# Editing a minibinder against a DUF1844 protein

The target is a DUF1844 domain-containing protein from Actinomycetota: MSNTPDPENSRTNKTNEAGQEKLAELDRLRNEILSSSPEIVIANHCFGLFELAAIYLSDSPPRLRDATLAIDALAGLAGSIKGRLGEYELEILDGISQLRLAFVQMSTLSTETAKTD

The starting design is a 93-residue minibinder: NNEEIEALLLLVIFLALLRKFGMNPRNIAVTFQKFHRYLRHHHHKGKHFDPEEFEEEFEKILEENMPDELDEETIEEIMEAFREKLEEFVASQ

This is the structural model for those sequences.
Amino acid sequence: MSNTPDPENSRTNKTNEAGQEKLAELDRLRNEILSSSPEIVIANHCFGLFELAAIYLSDSPPRLRDATLAIDALAGLAGSIKGRLGEYELEILDGISQLRLAFVQMSTLSTETAKTD
Amino acid sequence: NNEEIEALLLLVIFLALLRKFGMNPRNIAVTFQKFHRYLRHHHHKGKHFDPEEFEEEFEKILEENMPDELDEETIEEIMEAFREKLEEFVASQ
Repeated sequence: MSNTPDPENSRTNKTNEAGQEKLAELDRLRNEILSSSPEIVIANHCFGLFELAAIYLSDSPPRLRDATLAIDALAGLAGSIKGRLGEYELEILDGISQLRLAFVQMSTLSTETAKTD
Repeated sequence: NNEEIEALLLLVIFLALLRKFGMNPRNIAVTFQKFHRYLRHHHHKGKHFDPEEFEEEFEKILEENMPDELDEETIEEIMEAFREKLEEFVASQ
């Protein structure tokens, strides 16, 4: 009875086992994404851009140029697929309007601060 | 004090916490929609910022939309984290 693995066989088994665990992890991640409709997955990417824009607007001082990039990216994404985002489309469009209003307000505050200096 | 920035920051905190606790995309979308609508209605009616009211609504949304996916302990952890971020936000005002 020979149960002593040679170095090459042991190294191969360890690599295969780690590779199988990584493939299983990737398969679980893939299945988790596919369990949601593409509209919901894409809406979540829009939420990410919404967060990014809001973070830039809320910084001290506000990062207005960076916020514009995030807002334009979000608006371009939503606009290019308008009518195809489903249930959450109106929420995303309302969020874009909210971000643009906030941008104007933060731009006004920056101008007022500069005048007083 | 810009009420639009306050609402945006509450949504950012909200989304960051949902992701930190590993909520799936459907749960994030439902919860975002409900909390975003709540904040928009609150702002349009001219109500003052009240952290305790926002905490109660956030908890209500979590409990009503994910009762079988989140146990009470997990909800309490999310709410504690939300409360901490709200306190920091209020202190920065």

The site is mostly helical, with the target's Phe47, Phe50 and Tyr88 lying among its acidic Glu51, Glu91 and Asp94. The binder meets this surface with its first two helices.

All structures and outcomes here are computed predictions, with no experiment behind them. Each round makes one edit to the template, the best binder so far.

## Round 1: Leu11→Thr

What does a threonine do in the first helix? Predicted affinity falls. Both side chains touch the target's Phe50, but the smaller, more polar threonine is probably a poorer partner for that ring.

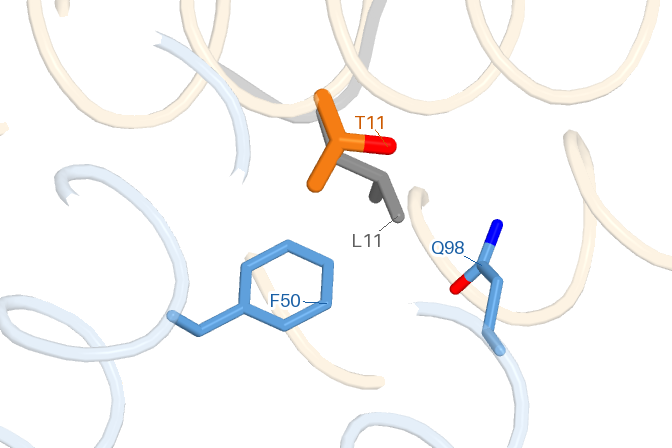
Leu11→Thr, with the old side chain gray, the new one orange, and the target's Phe50 and Gln98 blue. Throughout, dashed lines are the polar contacts of just the one model drawn; a bond that most other predictions lack is treated as absent in the text.

## Round 2: Arg26→Val

How does valine fare early in the second helix? The calculation disfavors it. Valine keeps arginine's contact with the target's Ile40 and also reaches its Ser36. Losses elsewhere may outweigh that gain, including the binder's Ile28 parting from the target's Phe47.

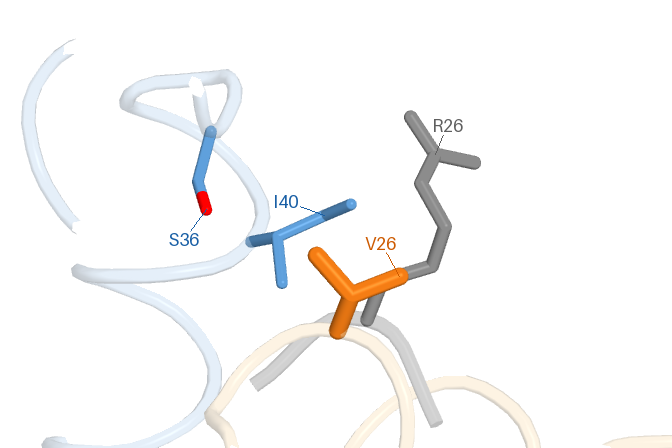
Arg26→Val beside the target's Ser36 and Ile40.

## Round 3: Gln33→Met

What if this polar residue in the second helix becomes hydrophobic? The edit is predicted to be damaging. Methionine still lies against the target's Tyr88 and Glu91 and adds Glu87. However, the binder's Ile28 and Ala29 both leave the target's Phe47, a possible cause.

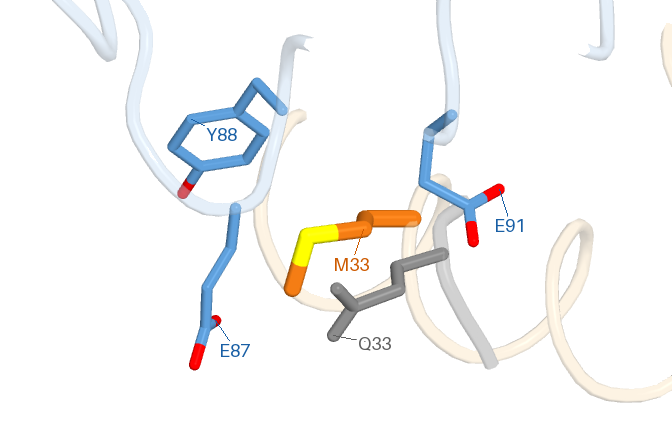
Gln33→Met with the target's Glu87, Tyr88 and Glu91.

## Round 4: His36→Arg

Does arginine suit the next turn of that helix? Predicted affinity rises sharply, and the edit joins the template. Histidine hydrogen-bonds to the target's Glu91 and Gln98 and rests against Asp94. Arginine stays in touch with the first two and forms a salt bridge with Asp94, so its reach and positive charge likely suit this acidic patch. The binder's Val30 and Phe32 also gain contacts with the target's Tyr88 and Ile92, respectively.

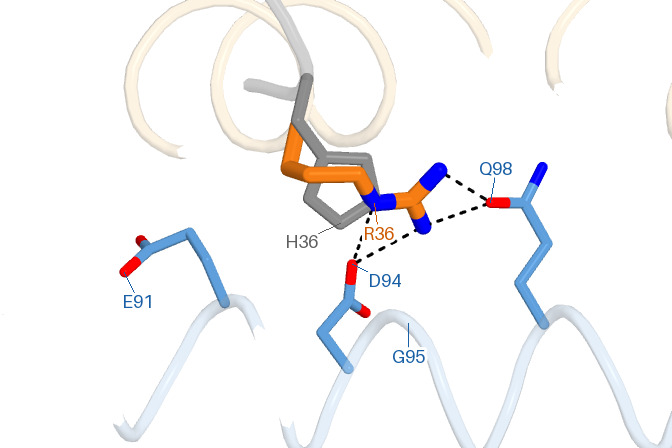
His36→Arg among the target's Glu91, Asp94, Gly95 and Gln98.

## Round 5: Ile28→Gly

What happens when position 28 has no side chain? The calculation strongly disfavors it. Isoleucine sits against the target's Asn44 and Phe47, whereas the glycine variant cannot be placed reliably on the target. Lost packing and a more flexible helix could both contribute.

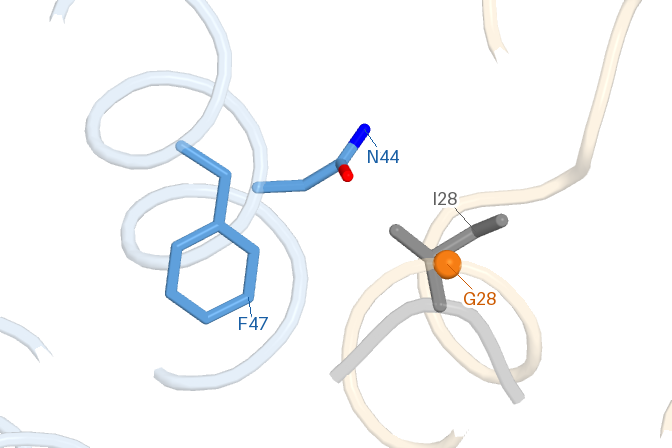
Ile28→Gly with the target's Asn44 and Phe47.

## Round 6: Val30→Asp

How does an acid fare at position 30? Predicted affinity drops. Aspartate trades valine's packing against the target's Tyr88 for a hydrogen bond, but sits close to the target's Glu87. Repulsion between the two acids is the likely cost, even though the binder's Arg26 gains a salt bridge to that glutamate.

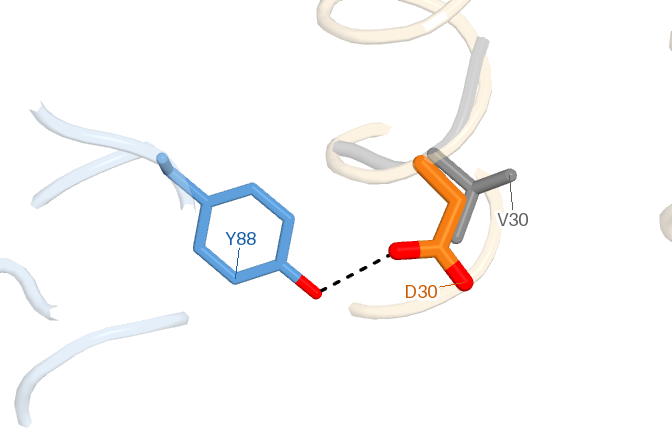
Val30→Asp next to the target's Tyr88.

## Round 7: Arg19→Tyr

What does an aromatic ring do at this spot in the first helix? It is predicted to be very damaging. Arginine's salt bridge with the target's Glu51 disappears, and tyrosine's new hydrogen bond to the target's Asn44 apparently cannot replace it.

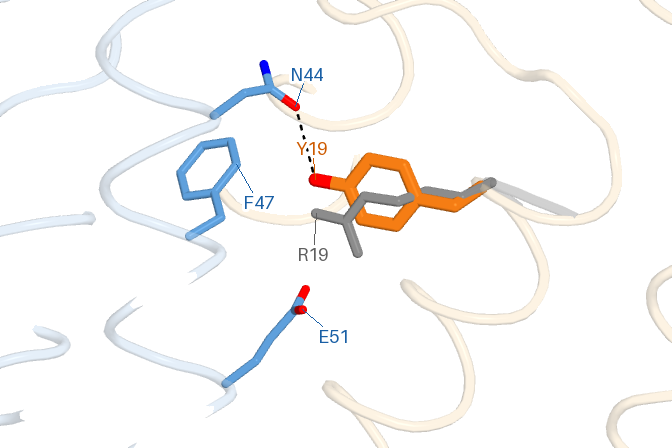
Arg19→Tyr near the target's Asn44, Phe47 and Glu51.

## Round 8: Gln33→Lys

Does a positive charge suit position 33? It is predicted to be tolerated, with essentially no change, so the template keeps glutamine. A hydrogen bond to the backbone of the target's Glu87 gives way to a salt bridge with that residue. Lost packing, including the binder's Val30 against the target's Tyr88, may cancel any benefit.

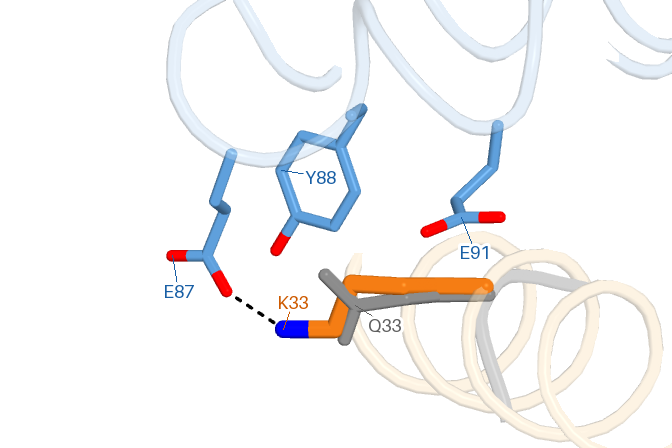
Gln33→Lys beside the target's Glu87, Tyr88 and Glu91.

## Round 9: Arg19→Gln

What about a neutral, polar side chain at position 19? Predicted affinity falls steeply. Glutamine only grazes the target's Glu51 and cannot form arginine's salt bridge, which suggests that polarity alone is insufficient.

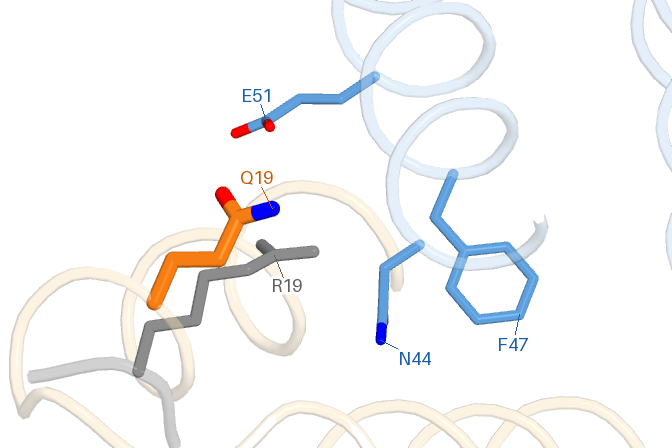
Arg19→Gln with the target's Asn44, Phe47 and Glu51.

## Round 10: Arg37→Ala

How does the second helix respond to alanine here? The edit is heavily disfavored by the calculation. Arginine lies along the target's Glu91 and pairs with its charge, while alanine makes no lasting contact. The binder's Arg36 picks up a salt bridge to that glutamate, but this does not appear to compensate.

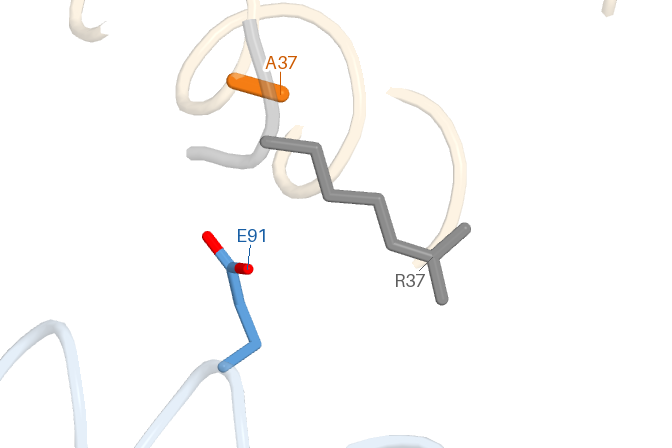
Arg37→Ala near the target's Glu91.

## Round 11: Arg19→Asn

Does a shorter amide suit position 19? It is predicted to be severely damaging. Asparagine has no stable contact with the target. All three replacements give up the salt bridge to the target's Glu51, pointing to that pairing as arginine's main contribution.

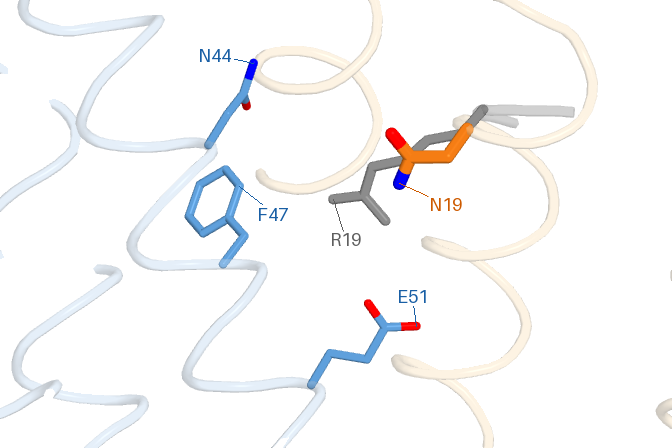
Arg19→Asn alongside the target's Asn44, Phe47 and Glu51.

## Round 12: Arg40→Lys

What if one positive residue replaces another farther along the second helix? Predicted affinity drops sharply. Arginine bridges to both Glu91 and Asp94 on the target, while lysine holds only Asp94. Arginine's broad guanidinium group seems better able to span two acids than lysine's single amine.

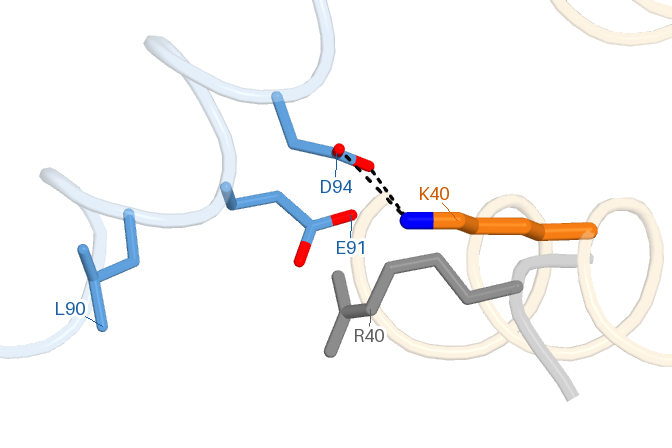
Arg40→Lys with the target's Leu90, Glu91 and Asp94.

## Round 13: Arg26→Glu

What does reversing the charge at position 26 do? The calculation strongly disfavors it. Contact with the target's Ile40 survives, but the binder's Val30 and Phe32 lose packing against the target's Tyr88, Glu91 and Ile92. The second helix may sit less snugly.

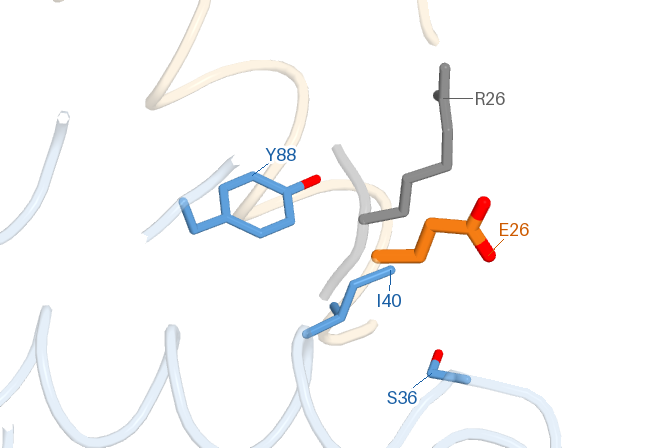
Arg26→Glu near the target's Ser36, Ile40 and Tyr88.

## Round 14: Leu11→His

Does a polar ring fit position 11? Predicted affinity declines. Histidine still meets the target's Phe50, as leucine and threonine do. Together, the two edits suggest that this contact works best with a hydrophobic partner.

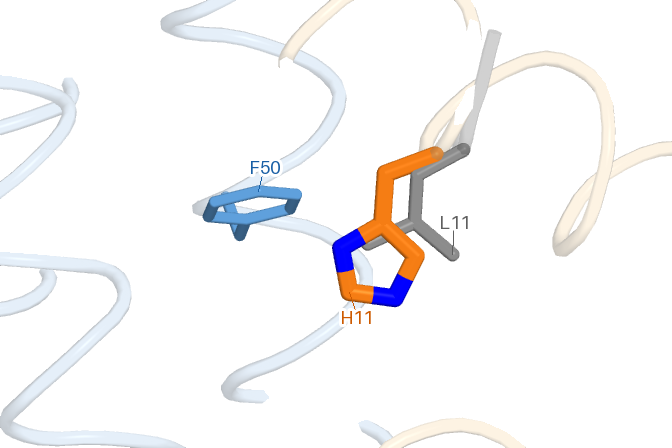
Leu11→His beside the target's Phe50.

## Round 15: Arg26→Lys

What if position 26 keeps its charge but changes shape? The edit is predicted to be highly damaging. Lysine touches the target's Ile40 as arginine does, while the binder's Val30 and Phe32 again lose some packing. Charge alone seems insufficient, and the direct contacts do not explain the preference for arginine.

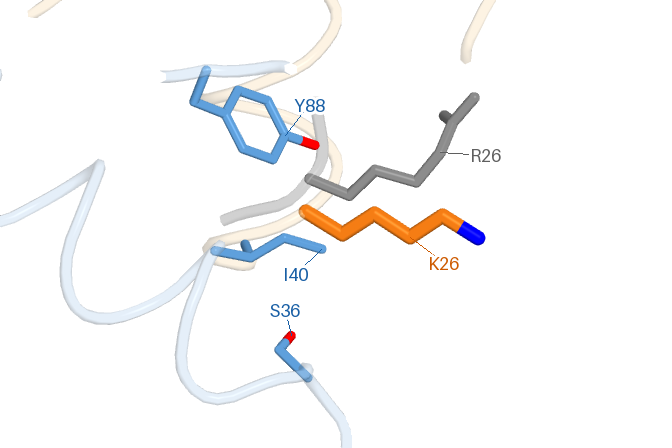
Arg26→Lys with the target's Ser36, Ile40 and Tyr88.

## Round 16: Phe32→Met

How does a flexible chain compare with a ring at position 32? Predicted affinity plunges. Phenylalanine nestles among the target's Phe47, Phe50, Glu91 and Ile92, and with methionine the calculation finds no trustworthy arrangement of the complex. The rigid ring probably helps seat the second helix.

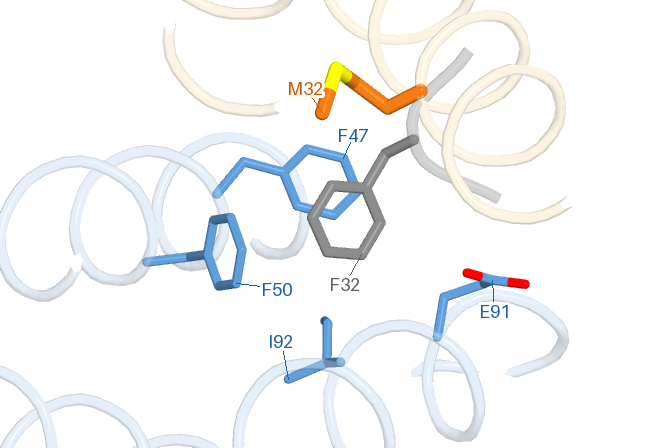
Phe32→Met among the target's Phe47, Phe50, Glu91 and Ile92.

## Round 17: Ile28→Thr

Does another branched side chain suit position 28? It is strongly disfavored by the calculation. Threonine keeps isoleucine's contact with the target's Phe47 but loses Asn44. As with glycine, the result suggests a need for hydrophobic bulk.

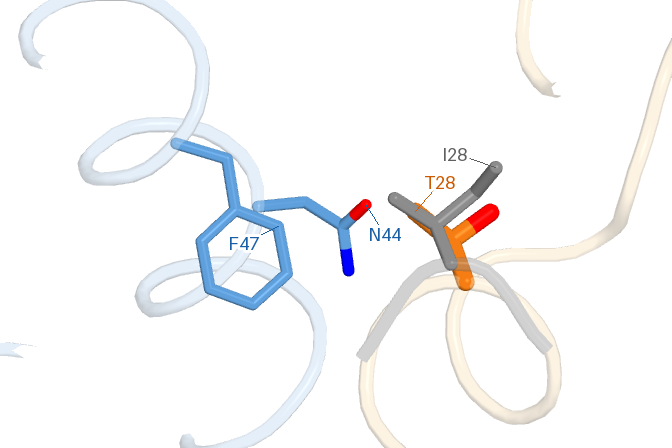
Ile28→Thr next to the target's Asn44 and Phe47.

## Round 18: Pro25→Tyr

What does tyrosine do near the start of the second helix? It is predicted to be advantageous and is carried into the template. The backbone hydrogen bond to the target's Asn44 remains, and another forms to its Glu32, plausibly because tyrosine has the backbone NH that proline lacks.

Tyrosine also settles against the target's Glu32, Ile33, Val41 and Asn44. These gains appear to outweigh the lost contact between the binder's Arg26 and the target's Ile40.

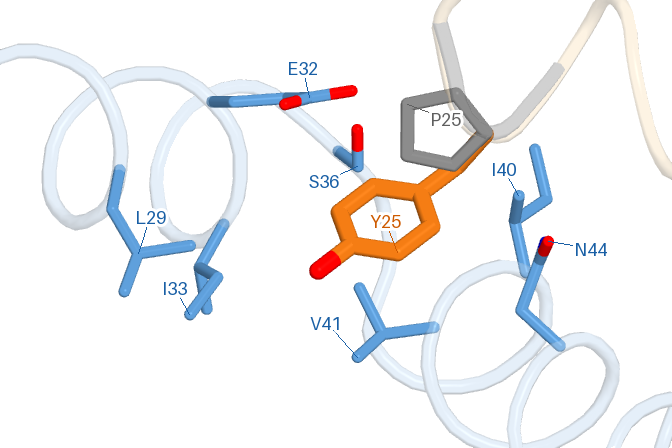
Pro25→Tyr with target residues including Glu32, Ile33, Val41 and Asn44.

## Round 19: Leu15→Val

How does a smaller hydrophobic residue fare in the first helix? Predicted affinity falls, so leucine stays. Both residues touch the target's Glu51, but the binder's Ile28 and Phe32 lose the target's Phe47 and Ile92, respectively. Valine may shift how the binder sits, and it is generally less suited to helices.

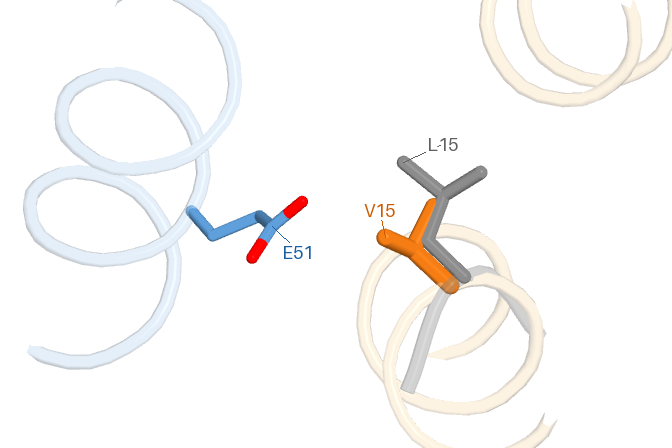
Leu15→Val beside the target's Glu51.

## The final design: His36→Arg with Pro25→Tyr

The best design carries these two edits: NNEEIEALLLLVIFLALLRKFGMNYRNIAVTFQKFRRYLRHHHHKGKHFDPEEFEEEFEKILEENMPDELDEETIEEIMEAFREKLEEFVASQ

Its predicted affinity is far above that of the starting design, and its interface is modelled with confidence.

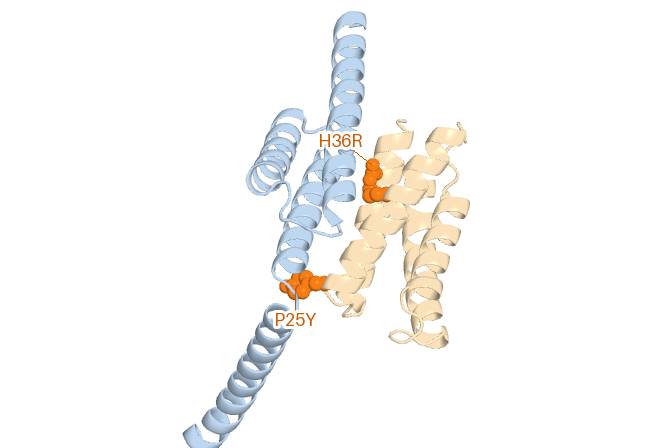
The final complex, with the target pale blue, the binder pale orange, and the binder's Tyr25 and Arg36 side chains as orange spheres.

## What this target wants

The predictions favor a hydrophobic center flanked by arginines. The binder's Ile28 and Phe32 supply bulk and an aromatic ring against the target's Phe47, while its Leu11 joins in covering the target's Phe50. Leucine is preferred to valine at binder position 15, and tyrosine at 25 extends the packing and backbone hydrogen bonding.

Around that center, the calculation favors arginine at binder position 19 for the target's Glu51, and at 36, 37 and 40 for the target's Glu91 and Asp94. Arginine is also preferred at 26, for unclear reasons and tested only alongside proline at 25. Position 33 accepts glutamine or lysine, but methionine is disfavored.

The predictions argue against shrinking the central side chains or making them polar, placing acids at binder positions 26 or 30, and assuming that lysine can stand in for arginine.